# A nanobody against Ta1429: review of the interface

The nanobody covered a largely polar surface of Ta1429, a UPF0159 protein from Thermoplasma acidophilum, where an N-terminal strand and loop lie beside helices near the C-terminus.

Target sequence: EKVRLIKYSNEREEMQKVLALLMYPFAEDASGIISRIKAMELSEASAILERIRDLRKNRRMKVGRPFEAVNYVFEVTTNYGAFRDLQRHRFLSIVRKPLTVSYGFDVPPIIAKMPDLSEEYAEAMKDAERVYRIIKERYGAWIAQYAVPFAYRYPVVFTTNLAEATYFIELRSTPQAHFDLRDIAIRMYNEIKSVHPSLAGIIKFV

Starting nanobody: QVQLVESGGALVQPGGSLRLSCAASGFTFSDYQMRWYRQAPGKEREWVAAISYEGGSTAYEDSVKGRFTISRDDARNTVYLQMNSLKPEDTAVYYCAKEGDYVYGSYEFDSWGQGTQVTVSS

Predicted complex (target, then binder):
């Protein structure tokens, strides 16, 4: 539930759309190309996508604009630090819920290794939660947001496309990426693979 | 009414093999993508493998790739998960899932089985 794929489209239809866009610049007859693509077996379409995948020799080679036609809506529940890093990527649309204490908080790994400090950290978060509830009751939820520590999680809904998702996943899945972003990238990759096993093949450098 | 019944879960030693089955009924099996998920105690449910309709592509979560194989038999309305080189971290309840219907430009929720327990320990 840290990463949820909440909207995606039929894979056959998405593959047909991508192939039409890939082939259009070389076509003399657009209707003929559309007809051939509509008649194409899923396995044949997958084979063409695999050839395109093979042409990408490294992660710096982008997948191309036709893959922008495949859209996804994700919900990511993560702490504020990770969210700020997600914002650096150009997602098409971001809808946020107000900050709240309802989704729990993350304990930084260095603190988690120290039992006494972990307990102090947890007590501080409980104190912040109590203050949040007092402020919310008296002044409302949007003012109460200022009492929410950065370690608290909240859900963010955003749209993206396969081209941008490929870039994000390939960039942030490396061992050098911050662990929160790497985990989100790998989870997004798995979500896409679970629903679009053929199209996900374009995501090569994970 | 959609029904998914998983079977084949067992206790196995590390390095062992196990084959899970999911018998499906109540829908046109060949029209739907099928998936396997797993949930370890105290952890979130995680995707394991997917298989497209029309005998199309398969995909795997990276930690199981090369060890697990998803397959389907449309004549028997059954999806399988062959699990080789099992590790203690593969211990989980394994769920079969049917992709939801695609209605008005959106997928409805997946349908799920009851799950089958796989335990990998010495």
């Amino acid at each position: 539930e840290k990463v949820r794929l909440i909207k995606y489209s039929n894979e056959r239809e998405e593959m047909q759309k991508v192939l039409a866009l890939l082939m259009y610049p070389f076509a003399e007859d657009a209707s003929g190309i559309i007809s051939r693509i509509k008649a194409m077996e899923l396995s044949e379409a997958s084979a063409i996508l695999e050839r395109i995948r093979d042409l990408r020799k490294n992660r710096r080679m982008k997948v191309g604009r036709p893959f922008e036609a495949v859209n996804y809506v994700f919900e990511v529940t993560t702490n504020y630090g990770a969210f700020r890093d997600l914002q650096r990527h150009r997602f098409l649309s971001i809808v946020r819920k107000p900050l709240t204490v309802s989704y729990g908080f993350d304990v930084p790994p260095i603190i988690a290794k120290m039992p006494d400090l972990s307990e102090e950290y947890a007590e501080a978060m409980k104190d912040a939660e109590r203050v949040y509830r007092i402020i919310k009751e008296r002044y409302g939820a949007w003012i109460a947001q200022y009492a929410v520590p950065f370690a608290y999680r909240y859900p963010v809904v955003f749209t993206t496309n396969l081209a941008e998702a490929t870039y994000f996943i390939e960039l942030r899945s490396t061992p050098q990426a911050h662990f929160d972003l790497r985990d989100i990238a790998i989870r997004m990759y798995n979500e896409i693979k679970s629903v679009h096993p053929s199209l996900a093949g374009i995501i090569k450098f994970v | 009414q959609v029904q998914l019944v998983e079977s084949g879960g067992a206790l196995v030693q590390p390095g062992g093999s196990l084959r899970l089955s999911c018998a499906a009924s109540g829908f046109t099996f060949s029209d739907y993508q099928m998936r396997w998920y797993r949930q370890a105690p105290g952890k979130e449910r995680e995707w394991v493998a997917a298989i497209s309709y029309e005998g199309g592509s398969t995909a795997y979560e990276d930690s199981v790739k090369g060890r697990f194989t998803i397959s389907r038999d449309d004549a028997r309305n059954t999806v399988y998960l062959q699990m080789n080189s099992l590790k203690p971290e593969d211990t989980a309840v394994y769920y079969c899932a049917k992709e939801g219907d695609y209605v008005y430009g959106s997928y409805e929720f997946d349908s799920w089985g009851q799950g089958t327990q796989v335990t990998v320990s010495s």

All structures and outcomes here came from computation, and none from experiment. Numbering is sequential along each chain, with no antibody scheme, and substitutions always refer to the binder.

## The CDRs and their outer edges

Step 1 tried Q33R+S52W+Y104K, and of the variant and the starting baseline, neither was predicted to bind better. Binder R33 kept glutamine's hydrogen bond to the backbone of target V195 but lost its contact with P197. The new tryptophan lay against both target residues, while binder position 104 remained free. Contacts elsewhere were gained and lost, and the baseline stood.

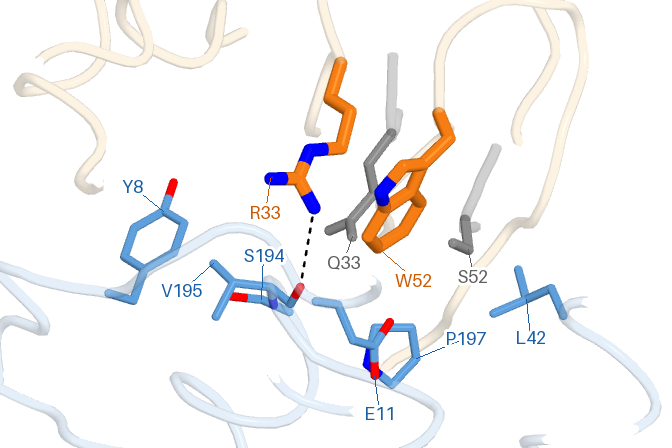
Q33R+S52W near target E11, V195 and P197, with old side chains gray, new ones orange and target residues blue. Throughout, dashed lines are the polar contacts of just the one model drawn; the discussion ignores those that don't recur across predictions.

Step 2 swapped in G56S+Y104W, and the nanobody ended up a far weaker predicted binder. Neither original residue had a stable target contact, and the variant could not be placed reliably, so contacts did not explain the loss. The pair was dropped.

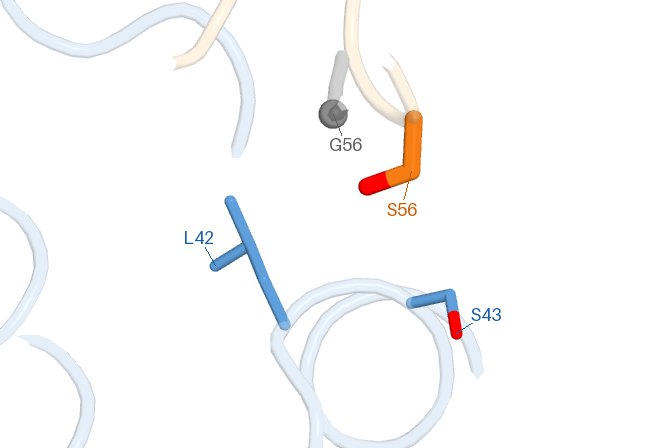
G56S beside target L42 and S43.

Step 3 assessed Y104W+F109Y, and the computed verdict was strongly detrimental. Again the replaced residues had made no lasting contact, and no dependable binding mode emerged. Y104W, common to this discarded variant and the previous one, was the likely cause, although it was never tested alone.

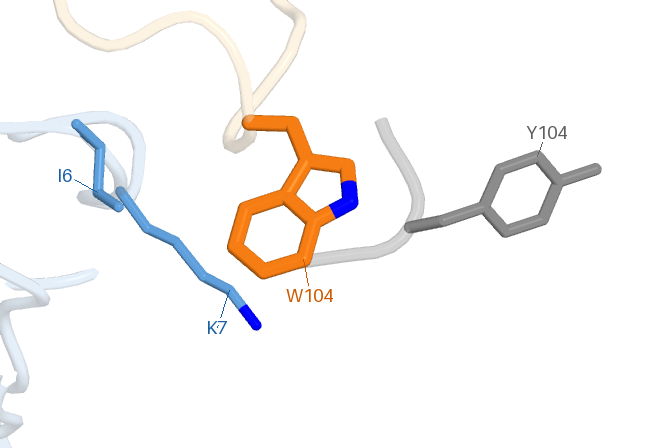
Y104W near target I6 and K7, with the old binder laid onto the new pose.

## CDR1 and CDR2 around target E11 and P197

When D31E+Q33K+Y53F was introduced in step 4, predicted binding improved greatly. Binder K33 kept the hydrogen bond to target V195 and added a salt bridge to target E11. Binder F53 gave up tyrosine's hydrogen bond to target N10, and position 31 made no stable contact before or after. The new charge pair was a plausible source of the gain, but no variant isolated it. All three substitutions entered the baseline.

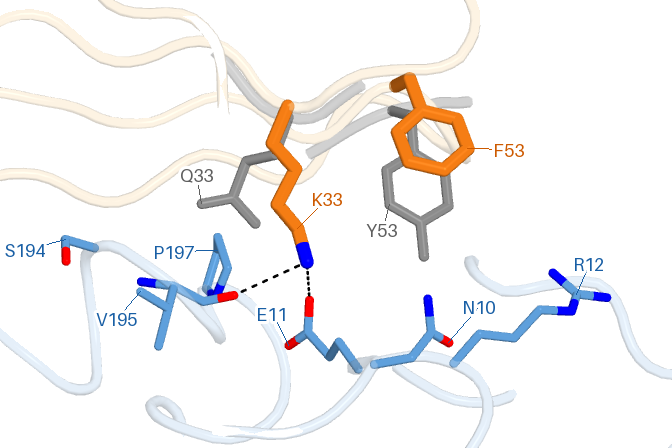
Q33K+Y53F with target N10, E11, V195 and P197.

Step 5 tried S52N alone, and of the two designs, the baseline was the better predicted binder and was retained. Serine had only grazed target E11 and P197, whereas asparagine hydrogen-bonded to E11 and S198 and rested against L42 and P197. However, binder E44 lost its salt bridge to target R187, and binder E99 its hydrogen bond to target Y8. The local gain may have come at the expense of the wider fit.

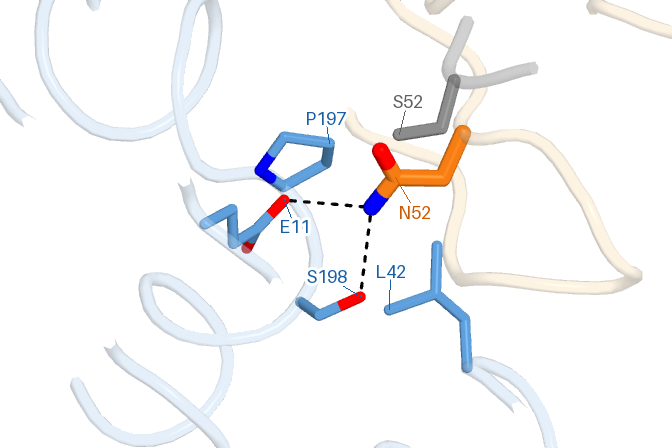
S52N among target E11, L42, P197 and S198.

With S30D+F53Y swapped in at step 6, the nanobody was predicted to bind much like the baseline. Binder position 30 stayed out of contact, and the restored tyrosine only brushed target N10, so its hydroxyl apparently added little. Neither substitution was kept.

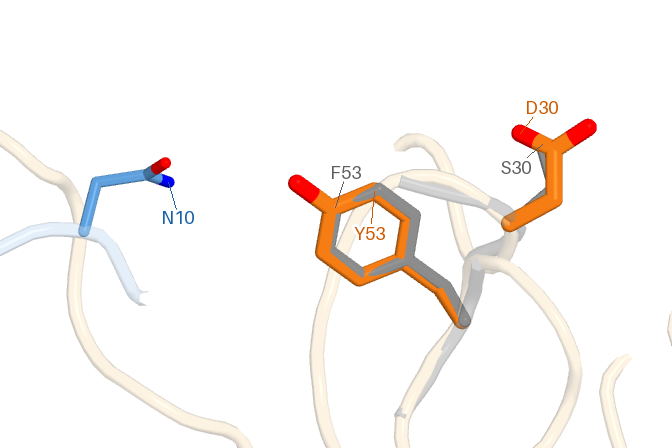
S30D+F53Y, with target N10.

Step 7 evaluated S52N+F53Y+S106D, which came out as strongly detrimental to modelled binding and was discarded. Binder S106 had rested against target K7, while S52 and F53 had made little or no contact. The variant had no reliable placement, leaving its contacts unknown and the loss unassigned to any one substitution.

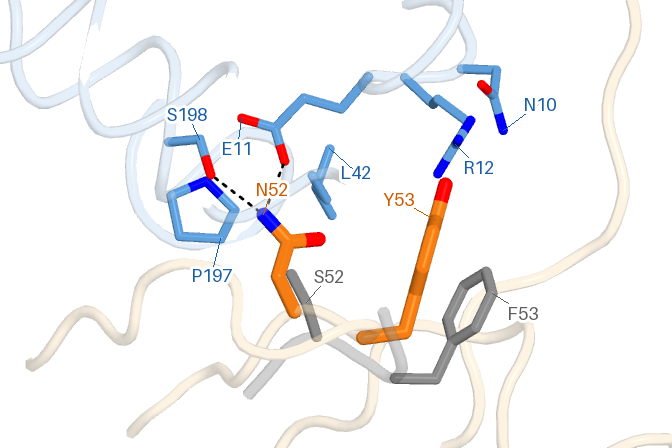
S52N+F53Y near target N10, E11, L42 and P197.

## CDR2 along target S194 to S198, and the periphery

When step 8 introduced A50T+F53Y+S106D, predicted binding stayed about the same. Threonine kept alanine's contact with target S194, hydrogen-bonded to its backbone and reached P197. Binder Y53 met target L42, and binder D106 formed a salt bridge with target K7. Losing the bonds from binder K33 to target V195 and from binder E44 to target R187 may have offset these gains. The baseline was unchanged.

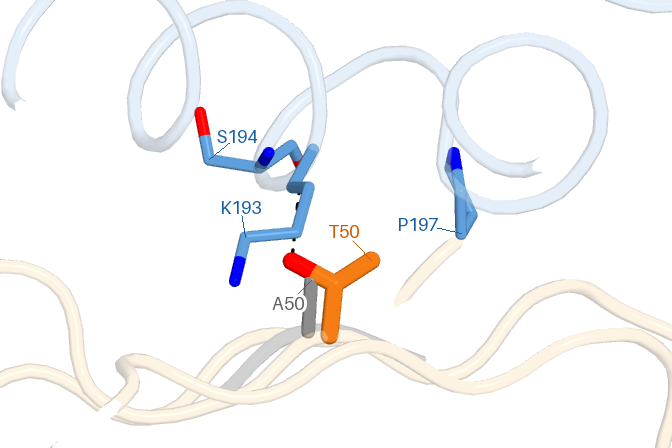
A50T beside target K193, S194 and P197.

Step 9 compared A50T+S52N+F53Y+V103I with the baseline, and the variant was the slightly better predicted binder. Binder T50 again engaged target S194 and P197, binder N52 bonded to target E11 and S198, and binder Y53 leaned on target L42. Binder position 103 had no stable contact with either side chain. Asparagine was thus acceptable in this combination, though the small gain belonged to the whole set, which became the baseline.

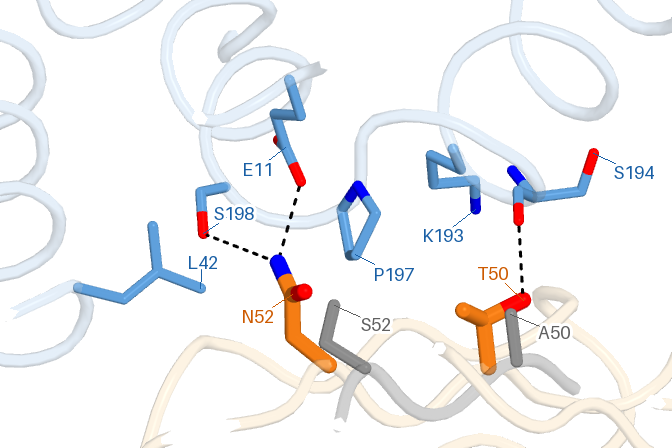
A50T+S52N with target E11, S194, P197 and S198.

Step 10 swapped serine back in with N52S, and predicted binding ended up about level with the baseline, which stayed. The asparagine's hydrogen bonds to target E11 and S198 gave way to glancing contacts, suggesting that those bonds had brought little net benefit.

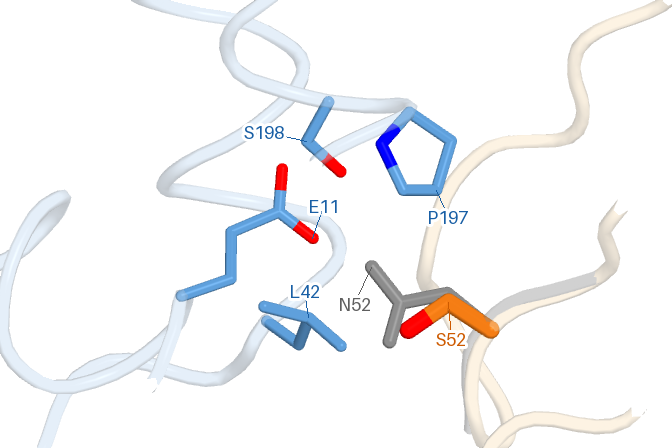
N52S among target E11, L42, P197 and S198.

For S30D+I103V+Y104K in step 11, the computed verdict was inconsequential. None of these positions held a stable target contact before or after, which probably explained their tolerance, although some contacts elsewhere lapsed. The substitutions were not carried forward.

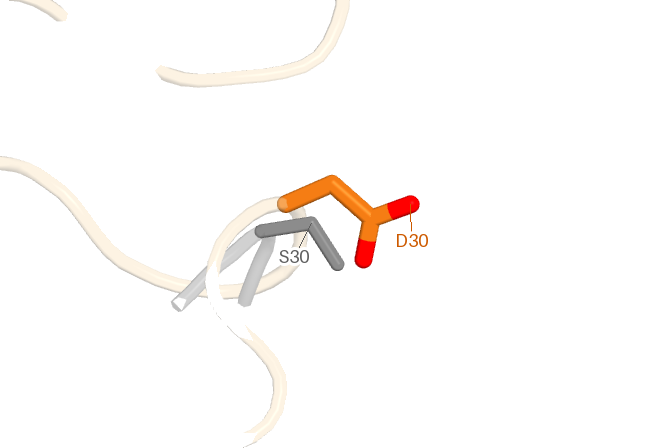
S30D, with no target residue close enough to be drawn.

Once N52S+Y53F was introduced in step 12, predicted binding improved, giving a new baseline. Serine surrendered the hydrogen bonds to target E11 and S198, and phenylalanine lost tyrosine's contact with target L42. Elsewhere, binder R35 gained a hydrogen bond to target Y8, and binder E99 settled against the same residue. Since N52S alone had been neutral, Y53F appeared to matter in this background, perhaps by letting the nanobody sit better against target Y8.

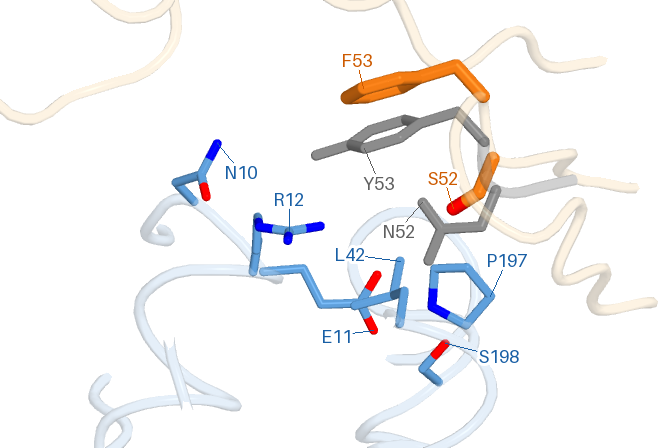
N52S+Y53F near target E11, R12, L42 and P197.

## The central contacts and the target's Y8 to E11 segment

Step 13 set R35Y+T50Y against the baseline, which remained by far the better predicted binder. Binder R35 and T50 had both hydrogen-bonded to the backbone of target S194, with the arginine also reaching target Y8. The variant could not be positioned with confidence. Aromatic rings may have crowded this site, but the substitutions were not tested separately.

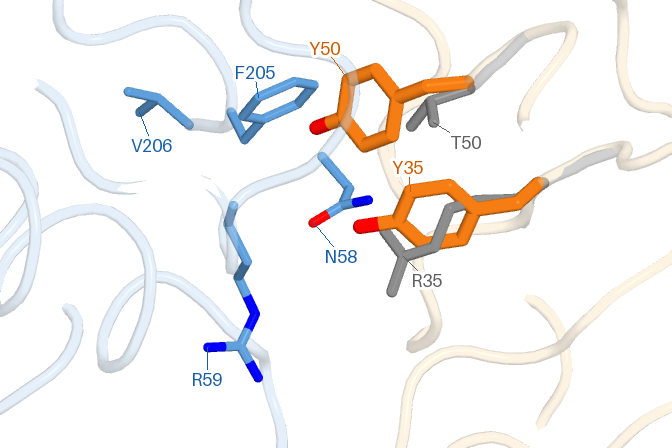
R35Y+T50Y with target N58, R59, F205 and V206, the old binder laid onto the new pose.

Swapping in K33Y+Y102H+G105Q at step 14 left a weaker predicted binder, which was set aside. Binder Y33 replaced the salt bridge to target E11 with a hydrogen bond, and binder H102 lost tyrosine's packing against target S9 and N10. Where glycine had skimmed target K7, binder Q105 made a backbone hydrogen bond to target Y8 and touched S9. That apparently did not compensate, particularly as binder R35 also lost its bonds to target Y8 and S194.

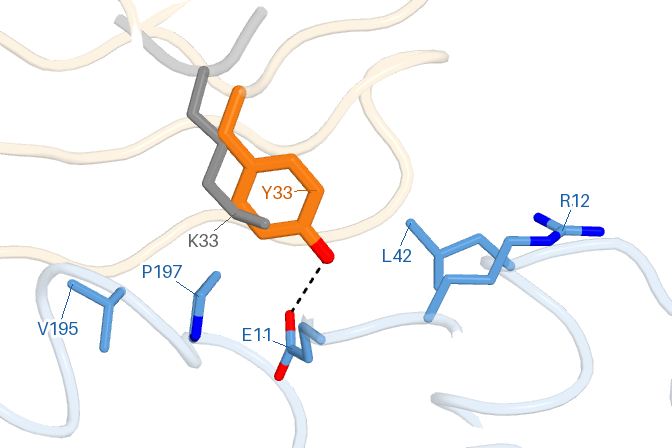
K33Y near target E11, V195 and P197.

## The whole interface

The best design came from step 12. It carried D31E+Q33K+A50T+Y53F+V103I and was predicted to bind far better than the start.

Final nanobody: QVQLVESGGALVQPGGSLRLSCAASGFTFSEYKMRWYRQAPGKEREWVATISFEGGSTAYEDSVKGRFTISRDDARNTVYLQMNSLKPEDTAVYYCAKEGDYIYGSYEFDSWGQGTQVTVSS

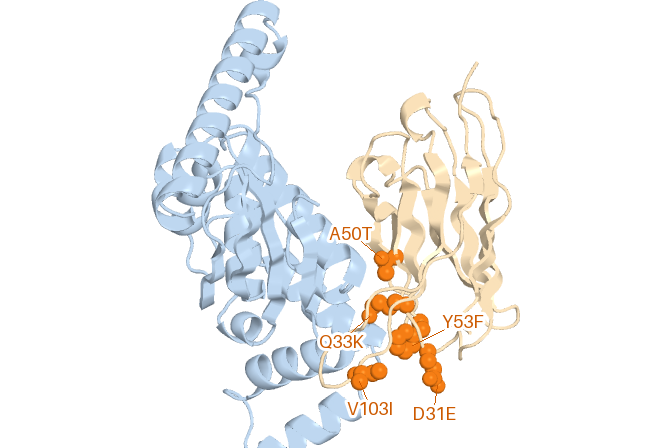
The final complex, with the target pale blue, the binder pale orange and side chains that differ from the start as orange spheres.

The predictions favored lysine at binder position 33, paired with target E11; arginine and tyrosine did not form that salt bridge. They also favored designs with binder R35 and a compact T50 donating hydrogen bonds to the backbone of target S194, and with binder Y102 and Y107 laying aromatic rings on target S9 and N10, beside binder E99 on target Y8. Most of these preferences were inferred from combined substitutions or contacts alone.

The framework, never varied, supplied further modelled contacts: binder W47 against target N190, K193 and S194, and the acidic binder residues E44 and D62 paired with target R187 and K193, respectively.

In CDR2, the predictions favored a small S52 with F53, even though alternatives touched the target more. They argued against tryptophan at binder position 104, tyrosines at 35 and 50 together, and extra local contacts won at the cost of those to target Y8.